Side-chain swaps in an antibody Fv against a cation transporter domain

The target was a cation transporter dimerization domain-containing protein from Bacillaceae.

Target sequence: YKDIIFANEGVKGLKDIRRRNYGNNEVIDVVILVDANLEITEAHDVASVVEKKMVEEQGVYEVHVHVEPKEA

Starting Fv, each chain numbered sequentially: VH: QVQLVQSGAEVKKPGSSVKVSCKASGGISNLYRISWVRQAPGQGLEWMGGIVLSEDYANYAQKFQGRVTITADESSAYMELSSLRSEDTAVYYCATGYGDKPLSGFAYWGQGTLVTVSS VL: DIQMTQSPSTLSASVGDRVTITCRASQNILYYLAWYQQKPGKAPNLLIYKASNLQTGVPSRFSGSGSGTEFTLTISSLQPDDLATYYCQQLVWLSTFGQGTKVEVK

Backbone model:
């Protein structure tokens, strides 16, 4: 997972990864750290790219990427 | 604001390894990523990989996966390229961006390190 | 991998000409594109970030535009000092550079 998450230049850190199974389906929740000065739309763009790439590259059912500011 | 100073030029034989250093003025604690970019004579820029400093985690371009290792300590980043071939003759740059302007490209570059691979 | 393709590969223009360089991405990179100028024997200099923002210290004759997959760098009035090779770079996924555009001044 880290290779995919850190492949986006806007990701400053990884706070948490959790995985849950619902029958045959795997759902992954990721908390990434971004710069505190990102605009809301930029933070959303980073999360969306990471989410899309994780689904495409890992073949999991669903990925939810949550964004928090990285402390300076 | 940030100065990146690289180690000196090297001449290497095929099959050997090279390790290039990149020292950041004031240390690397306020930097976010250090990337390595090379340029063969007369050719374009080629991103090799980078390290996310707070995570101590490196990503590599697929072309270099398995031959390149990027590491860092408190003051410097390092790039080691193994199994050298003549095609690896290039200038190797380290580069970084602004920590407070994410996704804004590489504003700071080292002076470059010429690595020549010849028998 | 996201391929970045620049055109033209080489151009020649006269002082005062308007010069346009294009960069095309193989995938949507939104607006996360940078432009660099590189003179022979020197490290690249950042000109434009996030497609259209002028880096501090860069002359106002440089401008950038575009989003998605198509981007342009424009020099409104070419100067002798603009003799260089120009590169675009995407920053969304395992960063990649365009192959470069060499600008020659007549």

All structures and binding effects here were computed predictions, not measurements.

The first variant swapped G to R at heavy position 97 in CDR-H3, where glycine had no lasting contact with the target. This left the Fv no more or less sticky in the prediction. Arginine found no steady partner either, so the starting sequence remained the working design.

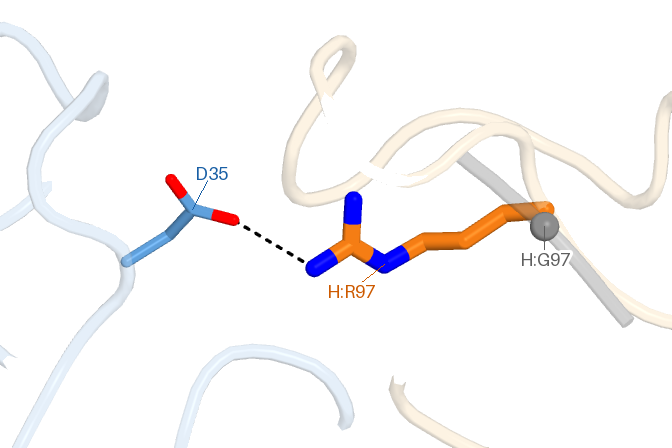
Heavy G to R at position 97 with target D35, showing the old side chain in gray, the new in orange and target residues in blue. Here and below, any dashes link polar atoms that lie close in one sampled model; the discussion ignores those that don't recur across predictions.

Next came W to F at light position 93 in CDR-L3, where tryptophan rested against target I4, A7 and K53. With phenylalanine in place, predicted binding was stronger, and the swap was kept. The smaller ring held the same partners, while light L91 gained a backbone hydrogen bond with target E9. Less bulk may have let the loop settle better.

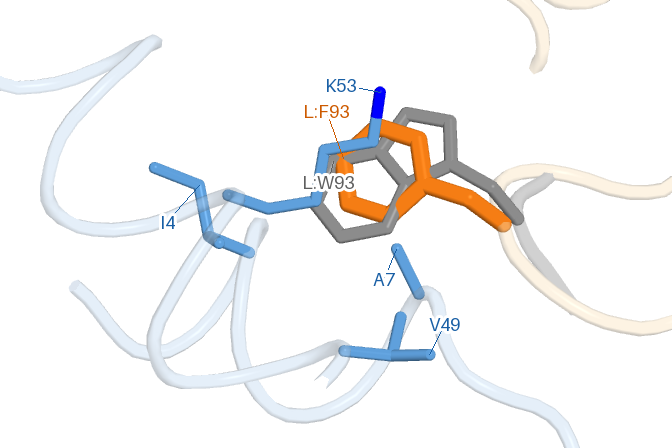
Light W to F at position 93, with target I4, A7, V49 and K53.

The third variant combined Y to F at heavy position 57 (CDR-H2), L to F at heavy 103 (CDR-H3) and L to S at light 91 (CDR-L3). The tyrosine had touched target K2, D3 and F6, hydrogen bonding to D3. Both leucines had contacted target E9, and the heavy one also G10. The modelled hold was stronger, and all three swaps joined the working design.

Heavy F57 kept its packing without the hydrogen bonds, and light S91 still touched target E9 but lost its backbone bond. Heavy F103 bonded to E9 through its backbone and reached target V46, while heavy S54 and E55 traded bonds to the target backbone for target K70. Extra hydrophobic contact may have helped, but no single swap could be credited.

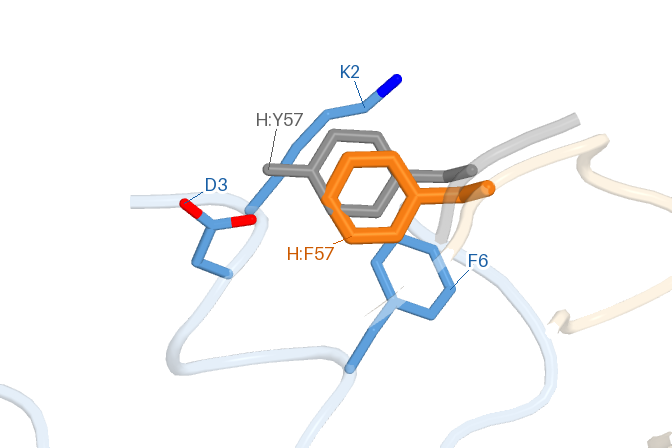
Heavy Y to F at position 57, with target K2, D3 and F6.

P to G at heavy position 102 replaced a CDR-H3 proline lying against target E9. Predicted binding went down sharply, and proline stayed. Glycine made no steady contact, although neighboring loops picked up some. The proline ring probably supplied both a snug fit and a restraint on loop shape.

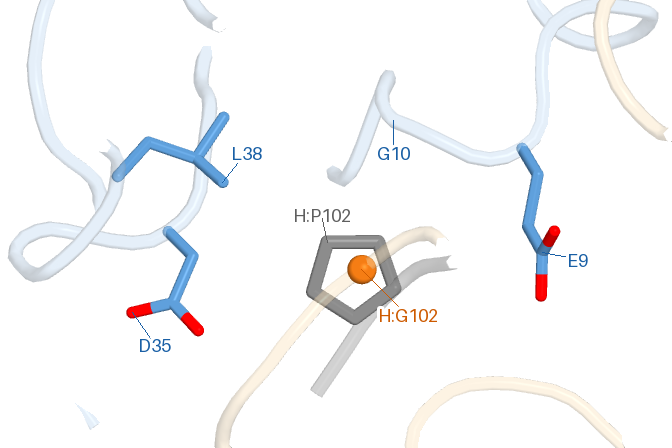
Heavy P to G at position 102, with target E9, G10, D35 and L38.

Q to D at light position 27 changed a CDR-L1 residue that hydrogen bonded to target K53. Computed binding was on par with the working design, which kept glutamine. Aspartate formed salt bridges with target K52 and K53 but sat near target E56, so repulsion may have offset the attraction.

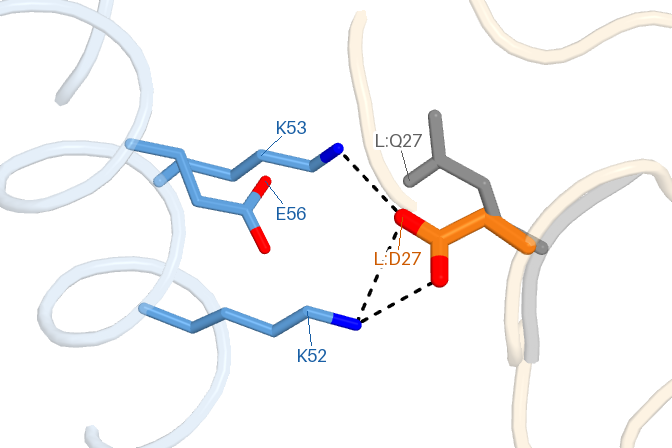
Light Q to D at position 27, with target K52, K53 and E56.

In the same loop, Y to K at light position 31 replaced a tyrosine that only grazed target T41, E42 and D45. The Fv ended up with better predicted binding, and lysine was carried forward. It lay against target E42 and formed a salt bridge with it. A flexible positive side chain apparently suited this acidic helix better than a loosely placed ring.

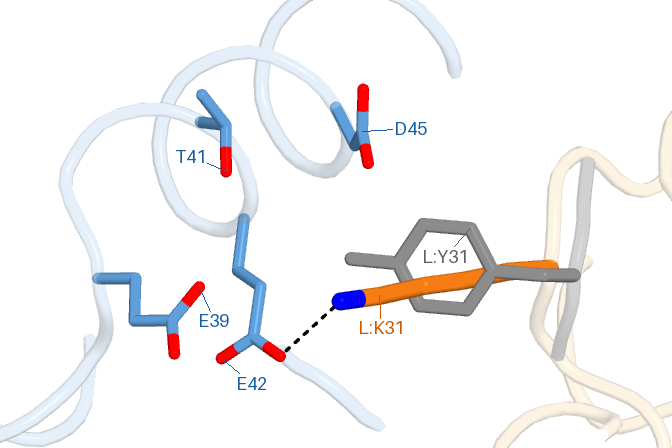
Light Y to K at position 31, with target E39, T41, E42 and D45.

Next door, Y to R at light position 32 replaced a tyrosine that leaned on target D45 and hydrogen bonded to it. The swap made the Fv less sticky in the model and was dropped. Arginine merely brushed target E9, E42, D45 and V46. Nearby acids were seemingly no substitute for a well-seated ring and hydroxyl.

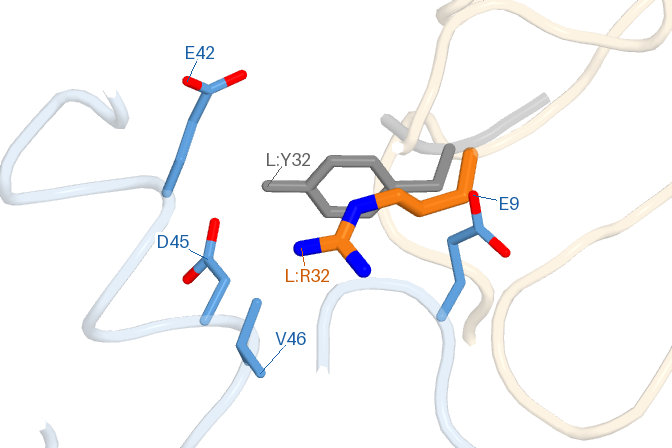
Light Y to R at position 32, with target E9, E42, D45 and V46.

Three heavy swaps followed together: R to I at position 33 (CDR-H1), and D to N at 100 and P to R at 102 (CDR-H3). Heavy R33 had hydrogen bonded to the backbone of target F6, N8 and V11 and pressed against E9. The aspartate had formed a salt bridge with target K12, and the proline had touched target E9 and D35. With these in place, predicted binding was far weaker, and none was kept.

Heavy I33 had no steady contact, and heavy N100 hardly reached the target. Heavy R102 contacted target E9 and G10 but brought its charge close to K12. The lost backbone bonds were a plausible cause, though the effects could not be separated here.

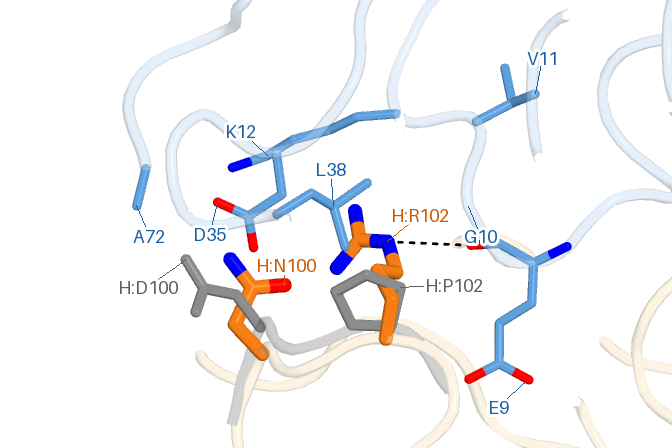
Heavy P to R at position 102 and D to N at 100, with target E9, G10, K12 and D35.

Another variant joined Y to W at heavy position 32 (CDR-H1), S to I at heavy 54 (CDR-H2) and S to A at light 91. The tyrosine had hydrogen bonded to the backbone of target E9 and V11, and the heavy serine to target K70, while the light serine touched E9. The computed hold was weaker, so the working design stood. All three replacements still touched the target, but those hydrogen bonds vanished, as did the salt bridge from heavy E55 to target K70. Packing alone probably could not repay the polar losses.

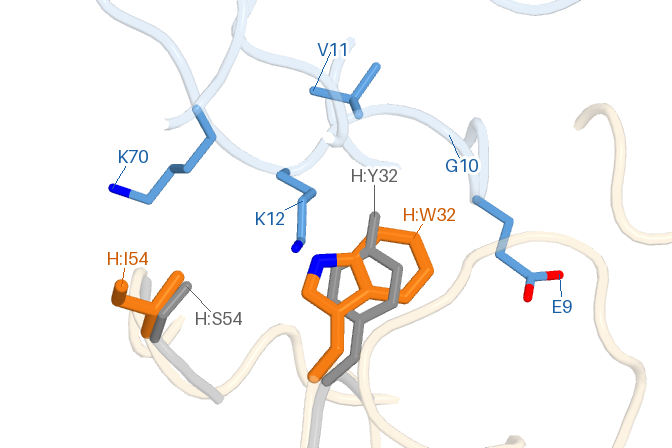
Heavy Y to W at position 32 and S to I at 54, with target E9, V11, K12 and K70.

The heavy chain then took R to L at position 33, F to Y at 57 and N to F at 59. The arginine had gripped the target backbone, the phenylalanine had covered target K2, D3 and F6, and the CDR-H2 asparagine had bonded to the D3 backbone. Predicted binding went down, and the set was discarded. Heavy Y57 regained its bonds to target D3, and heavy F59 met target F6 and A7. Heavy L33 only rested on target E9, and its inability to donate side-chain hydrogen bonds may have contributed.

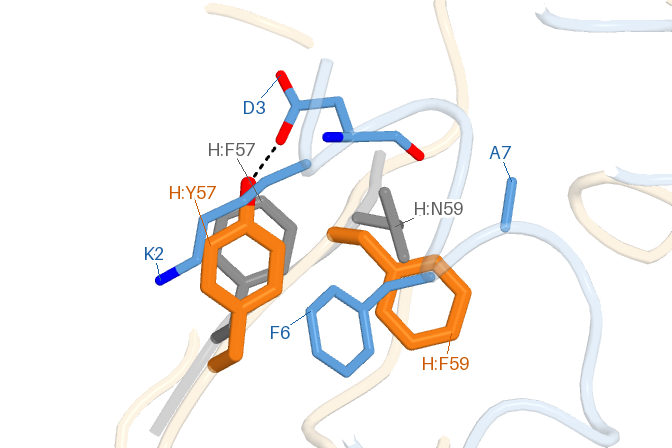
Heavy F to Y at position 57 and N to F at 59, with target K2, D3, F6 and A7.

P to R at heavy position 102 was then tried alone, removing the ring beside target E9 and D35. Modelled binding was far worse than for the working design, which kept proline. Arginine lay against target L38 instead, and heavy D100 and S54 lost hydrogen bonds to target K12 and K70, respectively. Since glycine had also fared badly, proline's particular shape was likely what mattered.

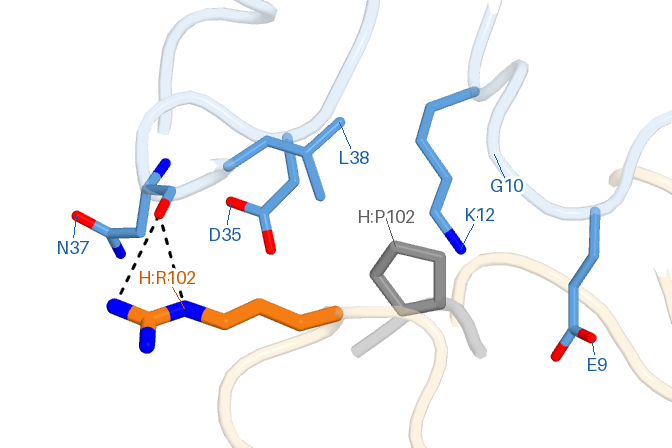
Heavy P to R at position 102, with target E9, K12, D35 and L38.

F to A at heavy position 57 trimmed the ring spanning target K2, D3 and F6. The Fv ended up binding worse in the prediction, so phenylalanine stayed. Alanine reached only F6, and heavy R33 lost its bond to target V11. Covering this helix seemed to need a broad side chain.

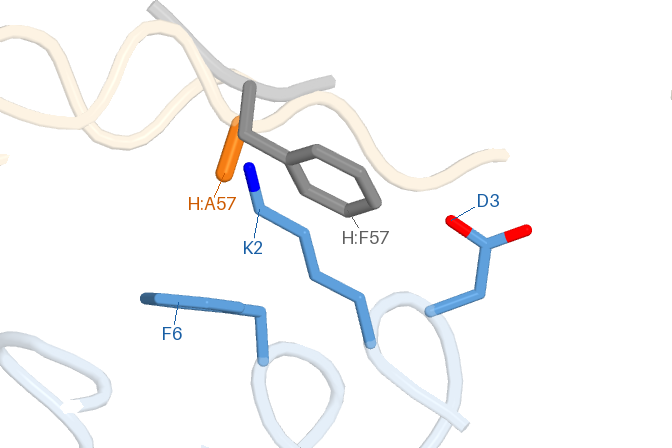
Heavy F to A at position 57, with target K2, D3 and F6.

The next variant carried R to N at heavy position 33, F to N at heavy 103 and Y to R at light 32. On the target, these had respectively held the backbone of F6, N8 and V11, covered E9, G10 and V46, and bonded to D45. The combination rendered the Fv far less sticky in the model and was set aside. Heavy N33 lost steady contact, heavy N103 kept only its backbone bond, and light R32 bonded to the target E9 backbone instead. The light swap had already hurt alone, and the heavy losses plausibly added to that.

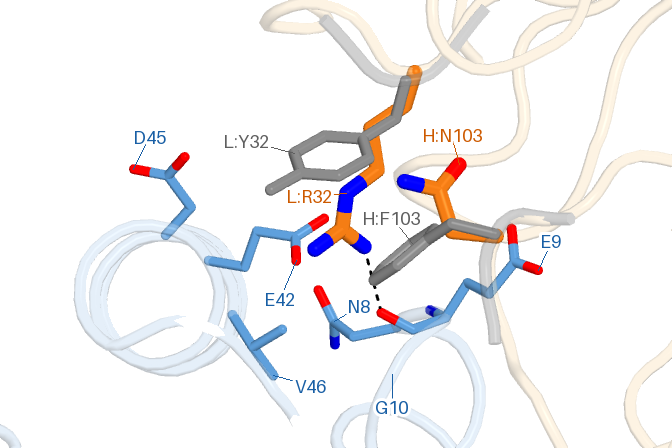
Heavy F to N at position 103 and light Y to R at 32, with target E9, G10, D45 and V46.

K to L at heavy position 101 changed a CDR-H3 lysine paired with target D35. With leucine in place, expected binding was about the same, and lysine was retained. Leucine only skimmed target E9 and D35, suggesting that the salt bridge had contributed little overall.

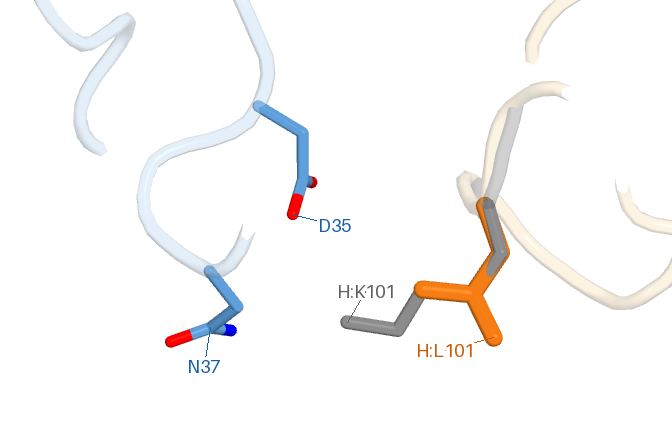
Heavy K to L at position 101, with target D35 and N37.

Y to H at heavy position 32 replaced the ring that bonded to the backbone of target E9 and V11 and lay against E9 and K12. The predicted hold was essentially unchanged, and tyrosine stayed. Histidine preserved the E9 bond and K12 packing, which may have been enough.

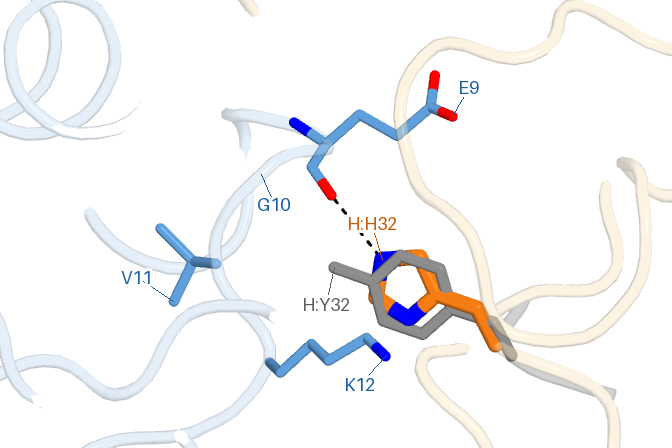
Heavy Y to H at position 32, with target E9, G10, V11 and K12.

S to F at heavy position 104 enlarged a CDR-H3 residue that scarcely met target E9. Computed binding stayed put, as did the working design. Phenylalanine made equally little contact, so its bulk apparently went unused.

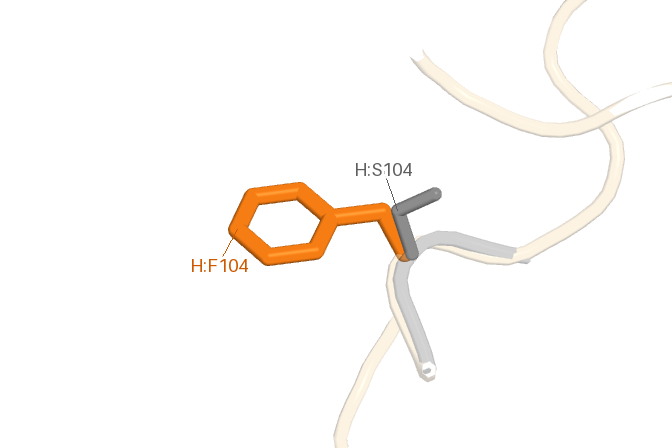
Heavy S to F at position 104, with no target residue close enough to draw.

A further variant combined S to R at heavy position 54, N to R at heavy 59 and K to T at light 31. The old residues had engaged target K70, the D3 backbone and E42, respectively. Predicted binding was far worse than for the working design, and the swaps were dropped. Heavy R59 kept the backbone bond, but heavy R54 faced the like charge of target K70, and light T31 lost the salt bridge. Both electrostatic changes could have contributed.

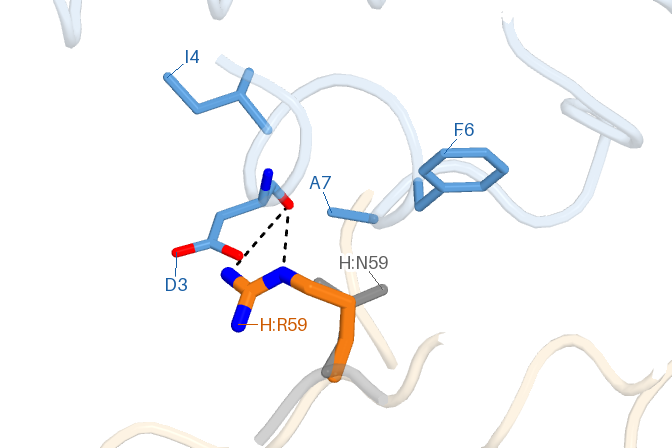
Heavy N to R at position 59, with target D3, I4, F6 and A7.

The best design overall carried heavy F57 and F103 with light K31, S91 and F93. It was predicted to bind far better than the start, with a confidently modelled interface.

Final sequence: VH: QVQLVQSGAEVKKPGSSVKVSCKASGGISNLYRISWVRQAPGQGLEWMGGIVLSEDFANYAQKFQGRVTITADESSAYMELSSLRSEDTAVYYCATGYGDKPFSGFAYWGQGTLVTVSS VL: DIQMTQSPSTLSASVGDRVTITCRASQNILKYLAWYQQKPGKAPNLLIYKASNLQTGVPSRFSGSGSGTEFTLTISSLQPDDLATYYCQQSVFLSTFGQGTKVEVK

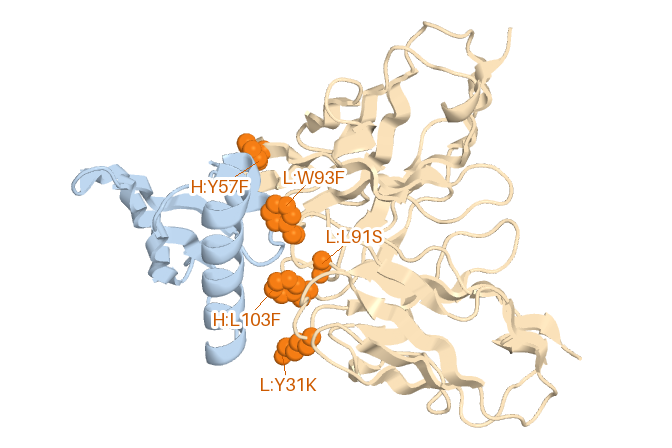
The final complex, with the target pale blue, the binder pale orange and side chains that differ from the start as orange spheres.

Overall, the predictions favored a binder that gripped the target's N8 to K12 stretch, with proline at heavy 102, a hydrogen-bonding ring such as tyrosine or histidine at heavy 32, and arginine at heavy 33. They also favored aromatic cover, with heavy F57 and light F93 on the target's first helix and heavy F103 reaching target V46. The support for heavy R33 and F103 came only from combined swaps. On the acidic helix, the preferred pairings were light K31 with target E42 and light Y32 with target D45.

The predictions disfavored replacing heavy P102, shrinking heavy 57 to alanine and trading light Y32 for arginine. Less certainly, they argued against giving up hydrogen bonds to the target backbone or placing positive charge beside target K70.